The target was a DUF211 domain-containing protein: MVNQLIHIKRMVIDALKPRETTILDLSKALCLIKGVDEVETTVTEVDVKTETIKLIIKGRDINYEDIVKIMQENSAVIRSVDEINVSKASEETDSLE

The starting binder was an antibody Fv, numbered sequentially along each chain: VH: QVQLQESGPGLVKPSETLSLTCTVSGFSLSSDHIHWVRQAPGKGLEWLGVIFANGSALYNTPFTSRLTISVDTSKNQFSLKLSSVTAADTAVYYCARFDVFDSNHWGQGTLVTVSS VL: EIVLTQSPDFQSVTPKEKVTITCRASQSVFSVVHWYQQKPDQSPKLLIKHADELQSGIPSRFSGSGSGTDFTLTINSLEAEDAATYYCQQLFVAPYTFGQGTKLEIK

Backbone model:
């Protein structure tokens, strides 16, 4: 029996962060998440209290709950998920066909 | 052991500023945050904004021009100021600690009435 | 912002019956939905976190399910003490919106 799992390979996220949270620190924290391989972060708007950022997160099996958790720990808030790329994958231990 | 307590005046005149304080205990502020939510009499819950221990705040869009949320971590106190109030701002105001995975604690709420 | 629409707005229910309350999100929130119970003059009380995780101290007659856009709170055998207003909330993206509420009354 082959288990078919749907894995998130890429997400594009619009988010707000406080000005004092650097995109370097946030990007490093996100990139350390298991299943994430690459993070690209762009500041798209600067306001008195906050910055709007675009996150492009790529990986093998991105867990959205881990993204939410790391964002919260770094005082950042997701406003929208603008793009998602998913693909089928089989777990290596369960791929017997 | 987690406690949140709202306090402030029960009555505010139109056009003035509503000021509330939330005193918290029983958890570490270093990686946590406090939300403000209000509920007009007989109505549903409305999320106002969130503040992090480092003083950064994010506001619900309708309130960005009138609402200020702040923190004094040395006193474990969070504050809400809402300027230019009208009768539509009459509500029970809650401070709350909630996230996706672990925390969910609400204060008892404090009623603020906006009236002449 | 993500709009959460609950159904029904109001229901009068006989004790011991099964009650189903739905919450529909205007776009996917994955499973990042909480359910609250609120009785008159009280703060909201968390029943279910993350769509289906029953909170400690909440009776097992309560359960939650769903993902994506459609979520359900179920009370399998209604008790008189369950008369309250119920809210769903999404915590996936700000603003962290609530449903409009579902009021349950006992017949």
């Amino acid at each position: 029996m082959v288990n078919q799992l749907i894995h998130i390979k890429r997400m594009v996220i619009d988010a707000l962060k406080p000005r004092e949270t650097t995109i370097l620190d946030l990007s490093k924290a996100l990139c350390l998440i298991k299943g994430v391989d690459e993070v690209e972060t762009t500041v798209t708007e600067v306001d008195v209290k906050t910055e709007t950022i675009k996150l492009i997160i790529k990986g093998r099996d991105i867990n959205y709950e881990d993204i939410v958790k790391i964002m919260q720990e770094n005082s950042a808030v997701i406003r929208s998920v603008d793009e998602i790329n998913v693909s089928k994958a089989s777990e290596e231990t369960d791929s017997l066909e | 052991q987690v406690q949140l307590q709202e306090s402030g005046p029960g009555l505010v005149k139109p056009s003035e500023t509503l000021s509330l304080t939330c005193t918290v205990s029983g958890f570490s502020l270093s990686s946590d945050h406090i939300h403000w939510v209000r509920q007009a009499p007989g109505k549903g819950l409305e999320w106002l904004g969130v503040i992090f221990a480092n003083g950064s705040a994010l506001y619900n869009t309708p309130f960005t021009s009138r609402l200020t949320i702040s923190v004094d971590t040395s006193k474990n106190q969070f504050s809400l100021k809402l300027s230019s109030v009208t009768a539509a701002d009459t509500a029970v105001y809650y401070c709350a600690r909630f996230d996706v995975f672990d925390s969910n604690h609400w204060g008892q709420g404090t009623l603020v009435t906006v009236s002449s | 912002e993500i709009v959460l629409t609950q159904s029904p707005d109001f229901q009068s229910v006989t004790p011991k019956e099964k009650v189903t309350i739905t919450c529909r999100a205007s776009q996917s929130v994955f499973s990042v939905v909480h359910w609250y119970q609120q009785k008159p003059d009280q703060s909201p009380k968390l029943l279910i976190k993350h769509a289906d995780e029953l909170q400690s101290g909440i009776p097992s007659r309560f359960s939650g399910s769903g993902s994506g856009t459609d979520f359900t709170l179920t009370i399998n055998s209604l008790e008189a003490e369950d008369a309250a207003t119920y809210y769903c909330q999404q915590l996936f993206v700000a603003p962290y919106t609530f449903g409009q509420g579902t009021k349950l009354e006992i017949k």

All structures and outcomes described here were computed, and none was confirmed by experiment.

## Design 1: VH Phe52 to Ile

VH Phe52, in CDR-H2, rested against target Ser75 and Val77. With Ile in its place, the binder was predicted to underperform the running best, at this point the starting design. No reliable pose emerged, so the cause was uncertain, though a side chain that branches next to the backbone may have fitted poorly.

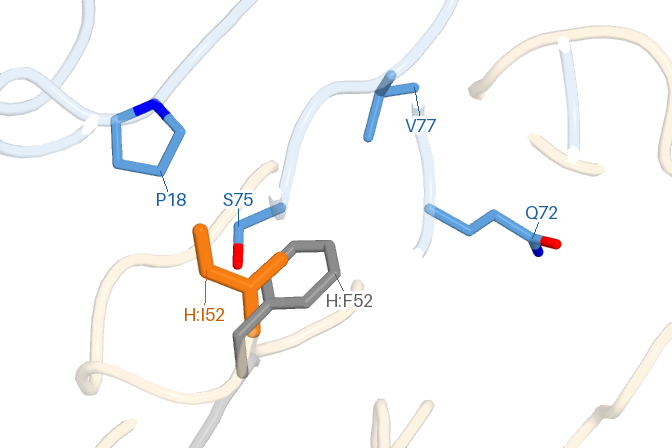
VH Phe52 to Ile near target Pro18, Gln72, Ser75 and Val77, with the old side chain gray, the new one orange and target residues blue. Only one of the repeated predictions is pictured each time, with dashes for its possible hydrogen bonds; the discussion ignores those that don't recur across predictions.

## Design 2: VH Ser56 to Asp

VH Ser56, also in CDR-H2, touched target Pro18 and hydrogen-bonded to target Glu20. Engineered into the running best, Asp loosened predicted binding and was dropped. Its contacts could not be assigned, but a carboxylate near target Glu20 could have been repelled.

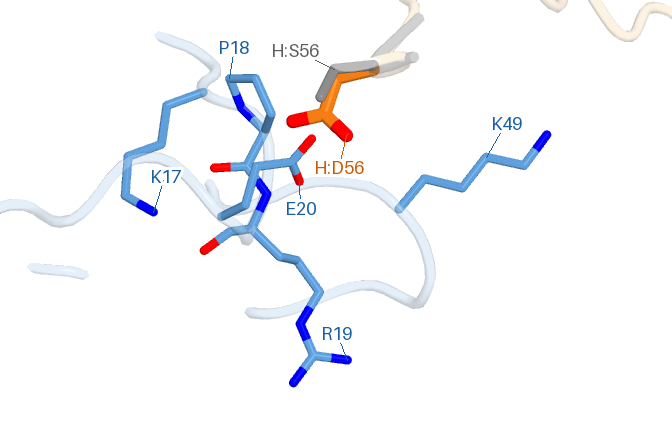
VH Ser56 to Asp, overlaid on the earlier pose near target Pro18, Glu20 and Lys49.

## Design 3: VL Ala94 to Glu

VL Ala94, in CDR-L3, shared a backbone-to-backbone hydrogen bond with Ile78 on a target strand. Glu seemed to diminish modelled affinity sharply, and Ala stayed. The complex had no dependable geometry. Perhaps a long, charged side chain was hard to accommodate where the two backbones met.

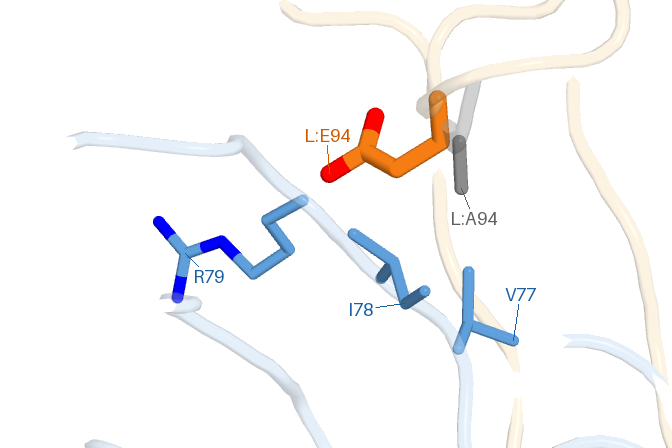
VL Ala94 to Glu beside target Val77, Ile78 and Arg79.

## Design 4: VH Phe101 to Tyr

VH Phe101, in CDR-H3, lay against Glu65 and Lys69 on a target helix. By prediction, Tyr likely left complex formation about unchanged, so Phe was retained. Tyr kept both contacts and added a hydrogen bond to the backbone of target Glu65. That bond may only have repaid the cost of taking a hydroxyl out of water.

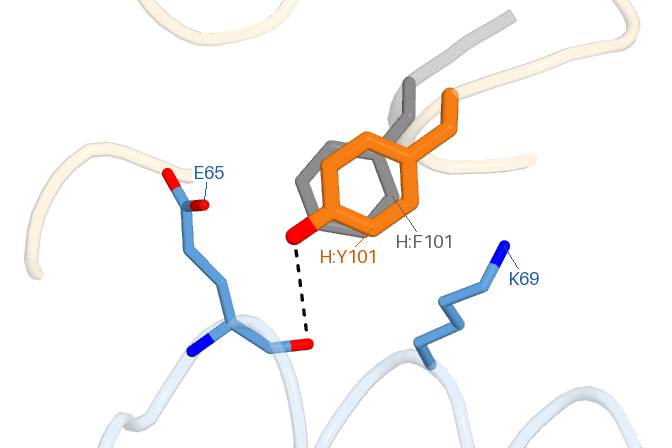
VH Phe101 to Tyr with target Glu65 and Lys69.

## Design 5: VH Phe52 to Tyr

This substitution added a hydroxyl to the VH ring that touched target Ser75 and Val77. The computed verdict was strongly destabilizing for binding, and Tyr was discarded. Without a trustworthy pose, one could only suspect that the site lacked room for a longer ring with a polar tip.

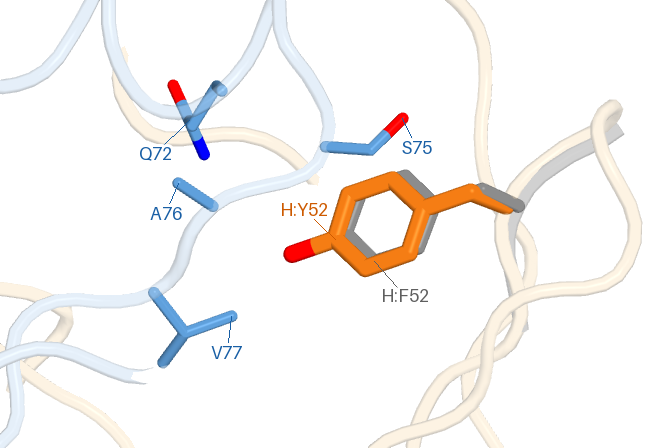
VH Phe52 to Tyr, overlaid on the earlier pose near target Gln72, Ser75, Ala76 and Val77.

## Design 6: VH Ser56 to Asn

A neutral amide replaced the hydroxyl of VH Ser56, the neighbor of target Pro18 and Glu20. In this variant, the predicted association with the target was weaker than in the running best, so Ser remained. The pose was again uncertain. Since Asn and Asp both lost ground, their shared shape was a more plausible cause than charge alone.

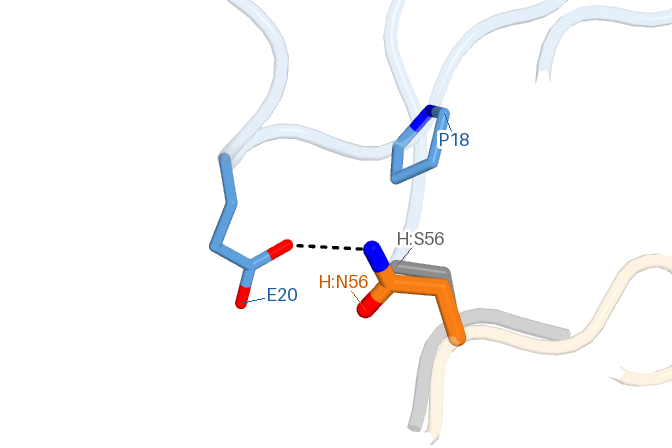
VH Ser56 to Asn beside target Pro18 and Glu20.

## Design 7: VL Ser31 to Phe

VL Ser31, in CDR-L1, hydrogen-bonded through its backbone to target Tyr64. As long as it carried Phe here, the binder was expected to fall far behind the running best, and Ser was kept. No new contacts could be read, but a bulky ring may have kept the loop from approaching the target helix.

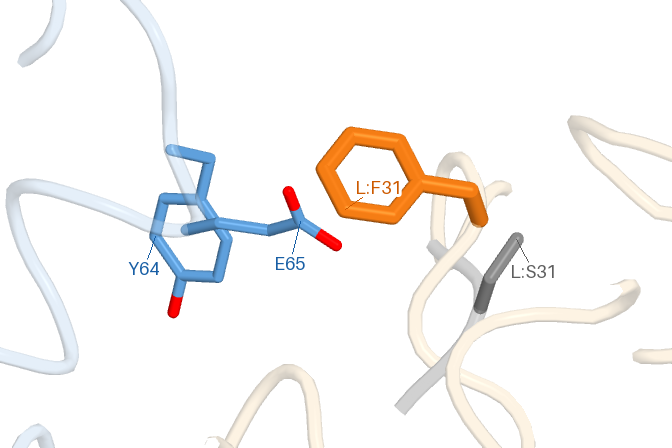
VL Ser31 to Phe near target Tyr64 and Glu65.

## Design 8: VL Val93 to Tyr

VL Val93, in CDR-L3, sat against target Ile78 and Arg79. Built into the running best, Tyr greatly loosened computed binding and was set aside. The binder could not be placed with confidence. The ring may have crowded the target strand and disturbed the adjacent backbone bond from VL Ala94.

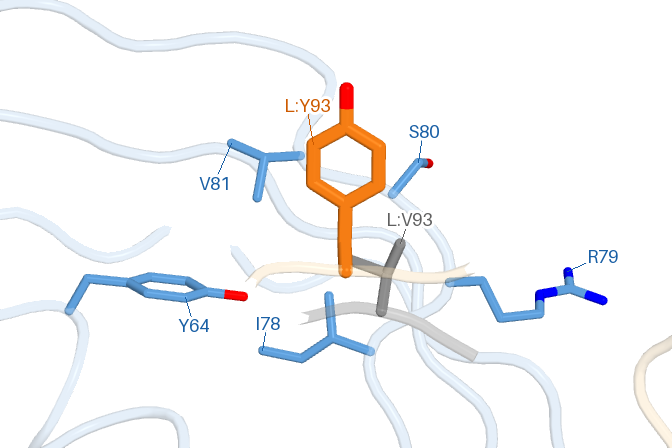
VL Val93 to Tyr with target Tyr64 and Ile78 through Val81.

## Design 9: VL Val93 to Trp

The same compact Val, beside target Ile78 and Arg79, gave way to an indole. Trp appeared to reduce predicted affinity severely and was not kept. It yielded no settled pose either, consistent with limited room along the strand.

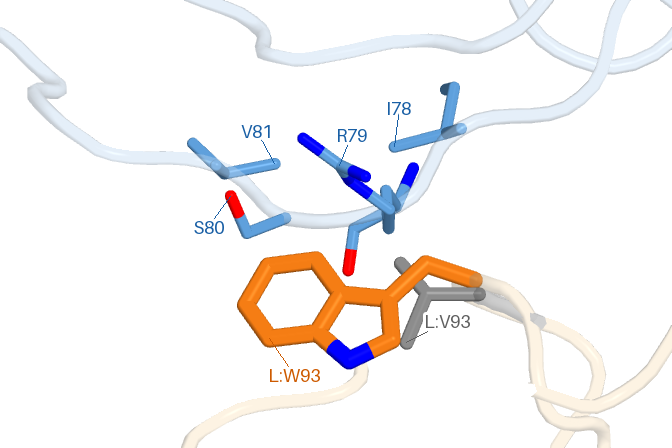
VL Val93 to Trp alongside target Ile78 through Val81.

## Design 10: VL Val93 to Phe

Phe put a purely hydrocarbon ring where VL Val93 met target Ile78 and Arg79. The prediction was that it likely disfavored complex formation, though less than Tyr or Trp had, and Val stayed. Its contacts were unresolved. Taken together, the aromatics suggested that bulk was costly here, with extra size or polarity adding to the cost.

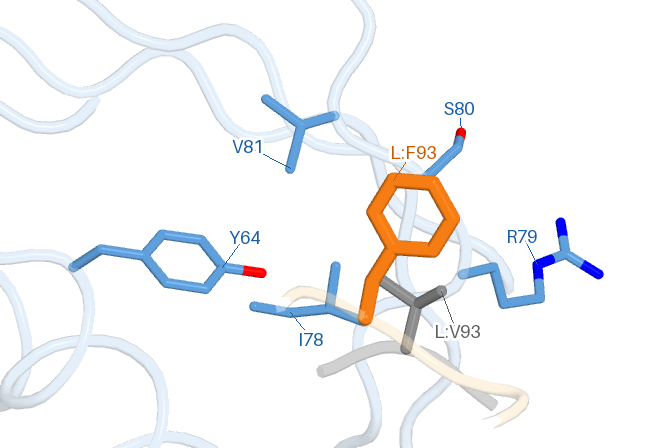
VL Val93 to Phe with target Tyr64 and Ile78 through Val81.

## Design 11: VH Phe101 to Met

A flexible thioether chain replaced the VH ring lying on target Glu65 and Lys69. This change was computed to be highly destabilizing for binding and was dropped. No reliable pose showed why. Because Tyr had been tolerated, a flat ring probably suited the carbon stems of those charged residues better.

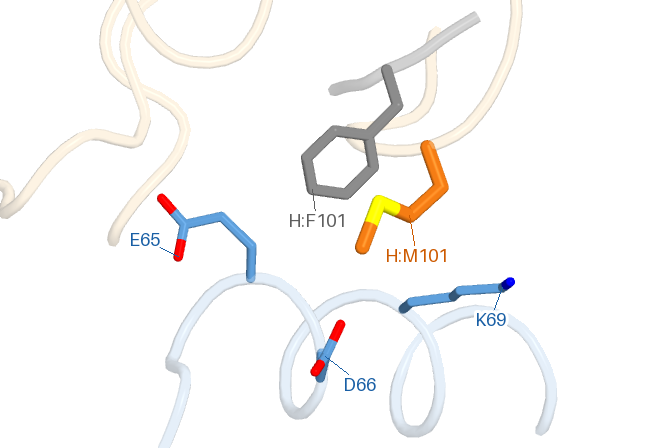
VH Phe101 to Met near target Glu65, Asp66 and Lys69.

## Design 12: VL Phe92 to Ala

VL Phe92, in CDR-L3, made hydrophobic contact with target Val68 and Val81. In the Ala variant, the modelled hold on the target was far stronger, and this design became the running best.

VL Ala92 formed a backbone hydrogen bond to target Tyr64. VL Phe30 reached target Met11, while target Glu65 gained a hydrogen bond from the VL Ser31 backbone and contact with VL Val32, losing its bond to VL His50. Removing the ring apparently let the VL loops settle more favorably. A residue can make sensible contacts and still obstruct its neighbors.

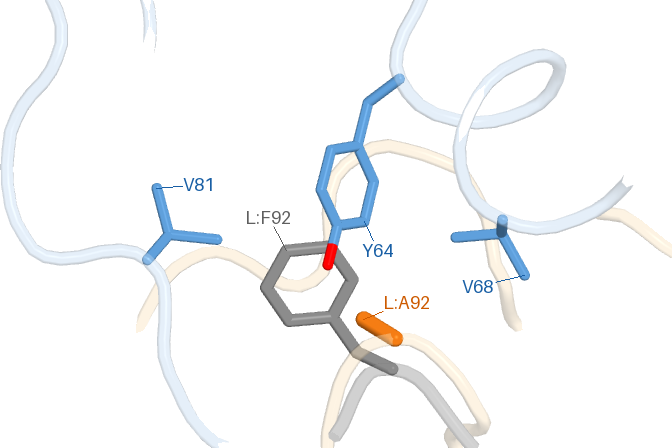
VL Phe92 to Ala among target Tyr64, Val68 and Val81.

## Design 13: VH Ser31 to Leu

VH Ser31, in CDR-H1, had no consistent contact with the target. With Leu included, the binder was expected to track the running best closely, so Ser remained. Leu found no lasting partner either, presumably because the position lay too far from the target.

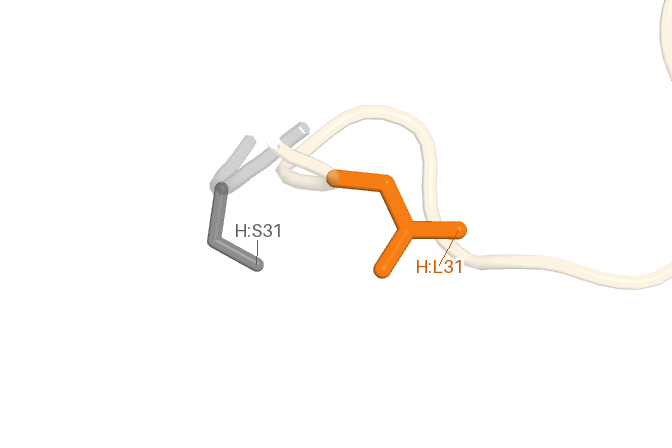
VH Ser31 to Leu, with the earlier binder overlaid on the new pose and no target residue near enough to draw.

## Design 14: VH Phe52 to Leu

VH Phe52 still leaned on target Ser75 and Val77. Introduced into the running best, Leu tightened predicted binding and was carried forward with VL Ala92.

Leu only grazed target Leu16, Thr50, Ser75 and Val77, but VH His33 now rested against target Ser75. The benefit may therefore have come from making room for a neighbor. Ile, of equal size, branches differently and had been tried before VL Ala92 was present, so either shape or context could explain the contrast.

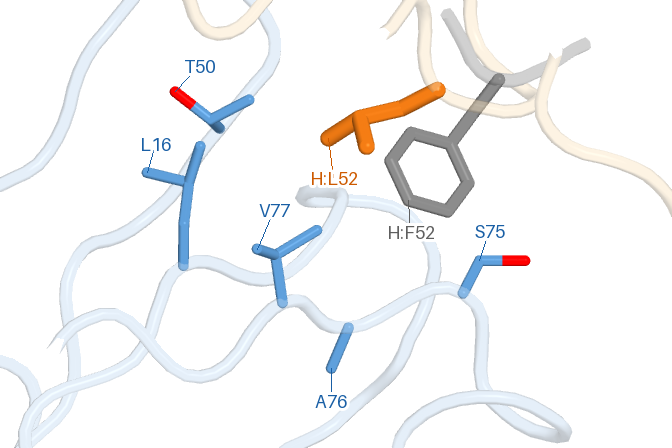
VH Phe52 to Leu near target Leu16, Thr50, Ser75 and Val77.

## Design 15: VH Ser56 to Met

In the running best, VH Ser56 now contacted target Lys49. Met seemed to leave computed affinity intact and was not adopted. It reached target Leu16, Lys17, Pro18 and Thr50, but VH His33 lost target Ser75 and VH Leu58 lost target Val77. The gains and losses plausibly cancelled.

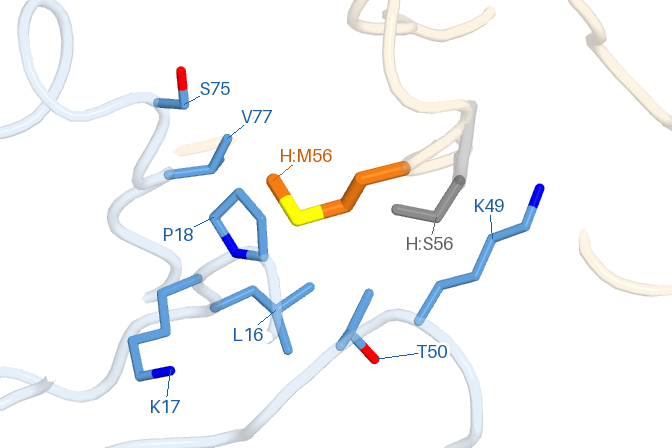
VH Ser56 to Met with target Leu16, Lys17, Pro18, Lys49 and Thr50.

## Design 16: VL Val93 to Glu

By now VL Val93 touched target Ser80 as well as Ile78 and Arg79. As modelled, Glu likely made complex formation less favorable, and Val was retained.

Glu preserved those contacts and hydrogen-bonded to the backbone of target Val81, while VH Leu58 shifted from target Val77 to Arg79. The penalty for partly burying a charge may have outweighed the new bond.

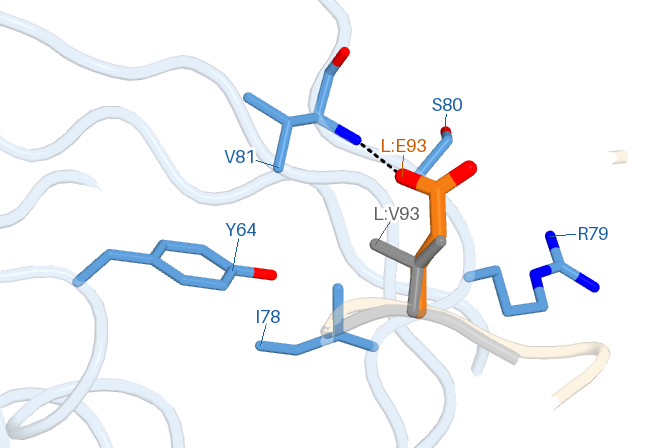
VL Val93 to Glu with target Tyr64 and Ile78 through Val81.

## Design 17: VH Ser56 to Gly

This substitution removed the side chain of VH Ser56, which lay against target Lys49. The predicted effect was stabilizing for binding, and Gly joined the running best.

Gly merely brushed target Lys49 and Thr50. However, VH Asn54 gained packing against target Glu20 and a backbone hydrogen bond to target Lys49, and VH His33 hydrogen-bonded to the backbone of target Ser75. The small size and backbone freedom of Gly probably helped CDR-H2 seat itself.

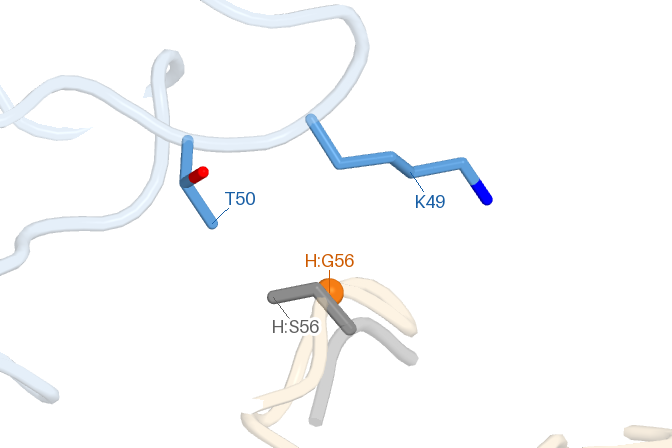
VH Ser56 to Gly beside target Lys49 and Thr50.

## Design 18: VL Ala94 to Val

VL Ala94 still paired its backbone with that of target Ile78. In the Val variant, predicted binding was about as strong as in the running best, so Ala stayed. Val kept the hydrogen bond and added contact with target Val77 and Arg79. That this brought no clear gain suggested that the backbone did most of the work here.

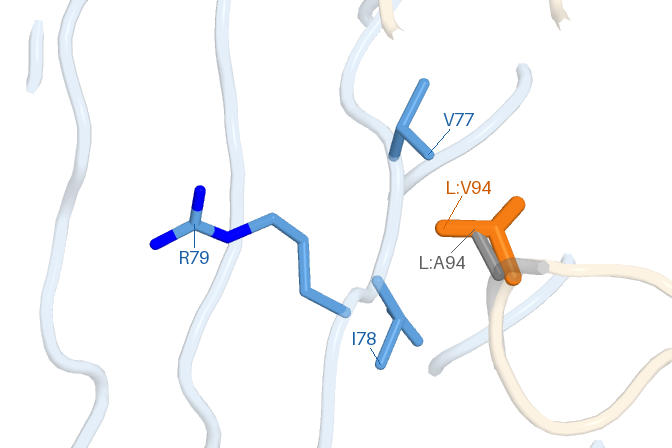
VL Ala94 to Val beside target Val77, Ile78 and Arg79.

## What the predictions favored

Design 17 was the overall best. It combined VL Phe92 to Ala, VH Phe52 to Leu and VH Ser56 to Gly, and it was predicted to bind far better than the start, with a confidently modelled interface.

Its sequence was: VH: QVQLQESGPGLVKPSETLSLTCTVSGFSLSSDHIHWVRQAPGKGLEWLGVILANGGALYNTPFTSRLTISVDTSKNQFSLKLSSVTAADTAVYYCARFDVFDSNHWGQGTLVTVSS VL: EIVLTQSPDFQSVTPKEKVTITCRASQSVFSVVHWYQQKPDQSPKLLIKHADELQSGIPSRFSGSGSGTDFTLTINSLEAEDAATYYCQQLAVAPYTFGQGTKLEIK

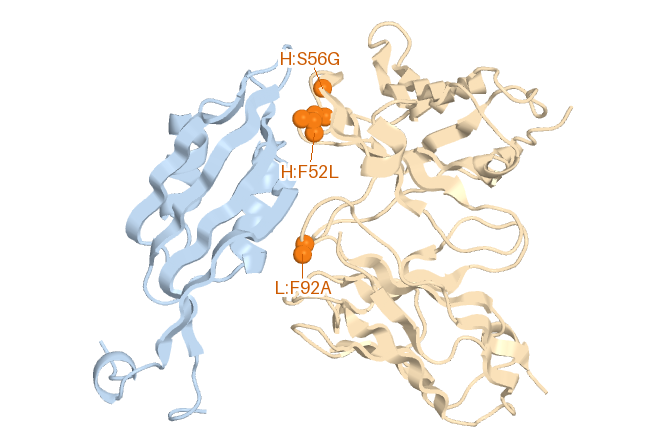
The final complex, with the target pale blue, the binder pale orange and the side chains that differ from the start as orange spheres.

Along the target strand, the predictions favored a compact CDR-L3: Ala at VL 92, Val at VL 93, and Ala or Val at VL 94, whose backbone bonded to target Ile78. At the target helix they favored an aromatic ring at VH 101 and the small VL Ser31 beside target Glu65. VL Phe30, VL Val32 and VH Val100 also contacted this helix, although they were never varied.

In CDR-H2, the preferred residues were Leu at VH 52, which ended up against target Pro18, and Gly at VH 56. Around them, VH His33 and VH Asn54 supplied hydrogen bonds to target loops, and VH Leu58 covered target Leu16, Val77 and Arg79.

The predictions argued against aromatics or Glu at VL 93, Glu at VL 94, Phe at VL 31, Met at VH 101, Ile or Tyr at VH 52, and Asp or Asn at VH 56. Extra contacts from a larger side chain never brought a clear gain. Every predicted improvement came from a smaller residue, accompanied by new contacts elsewhere in the binder.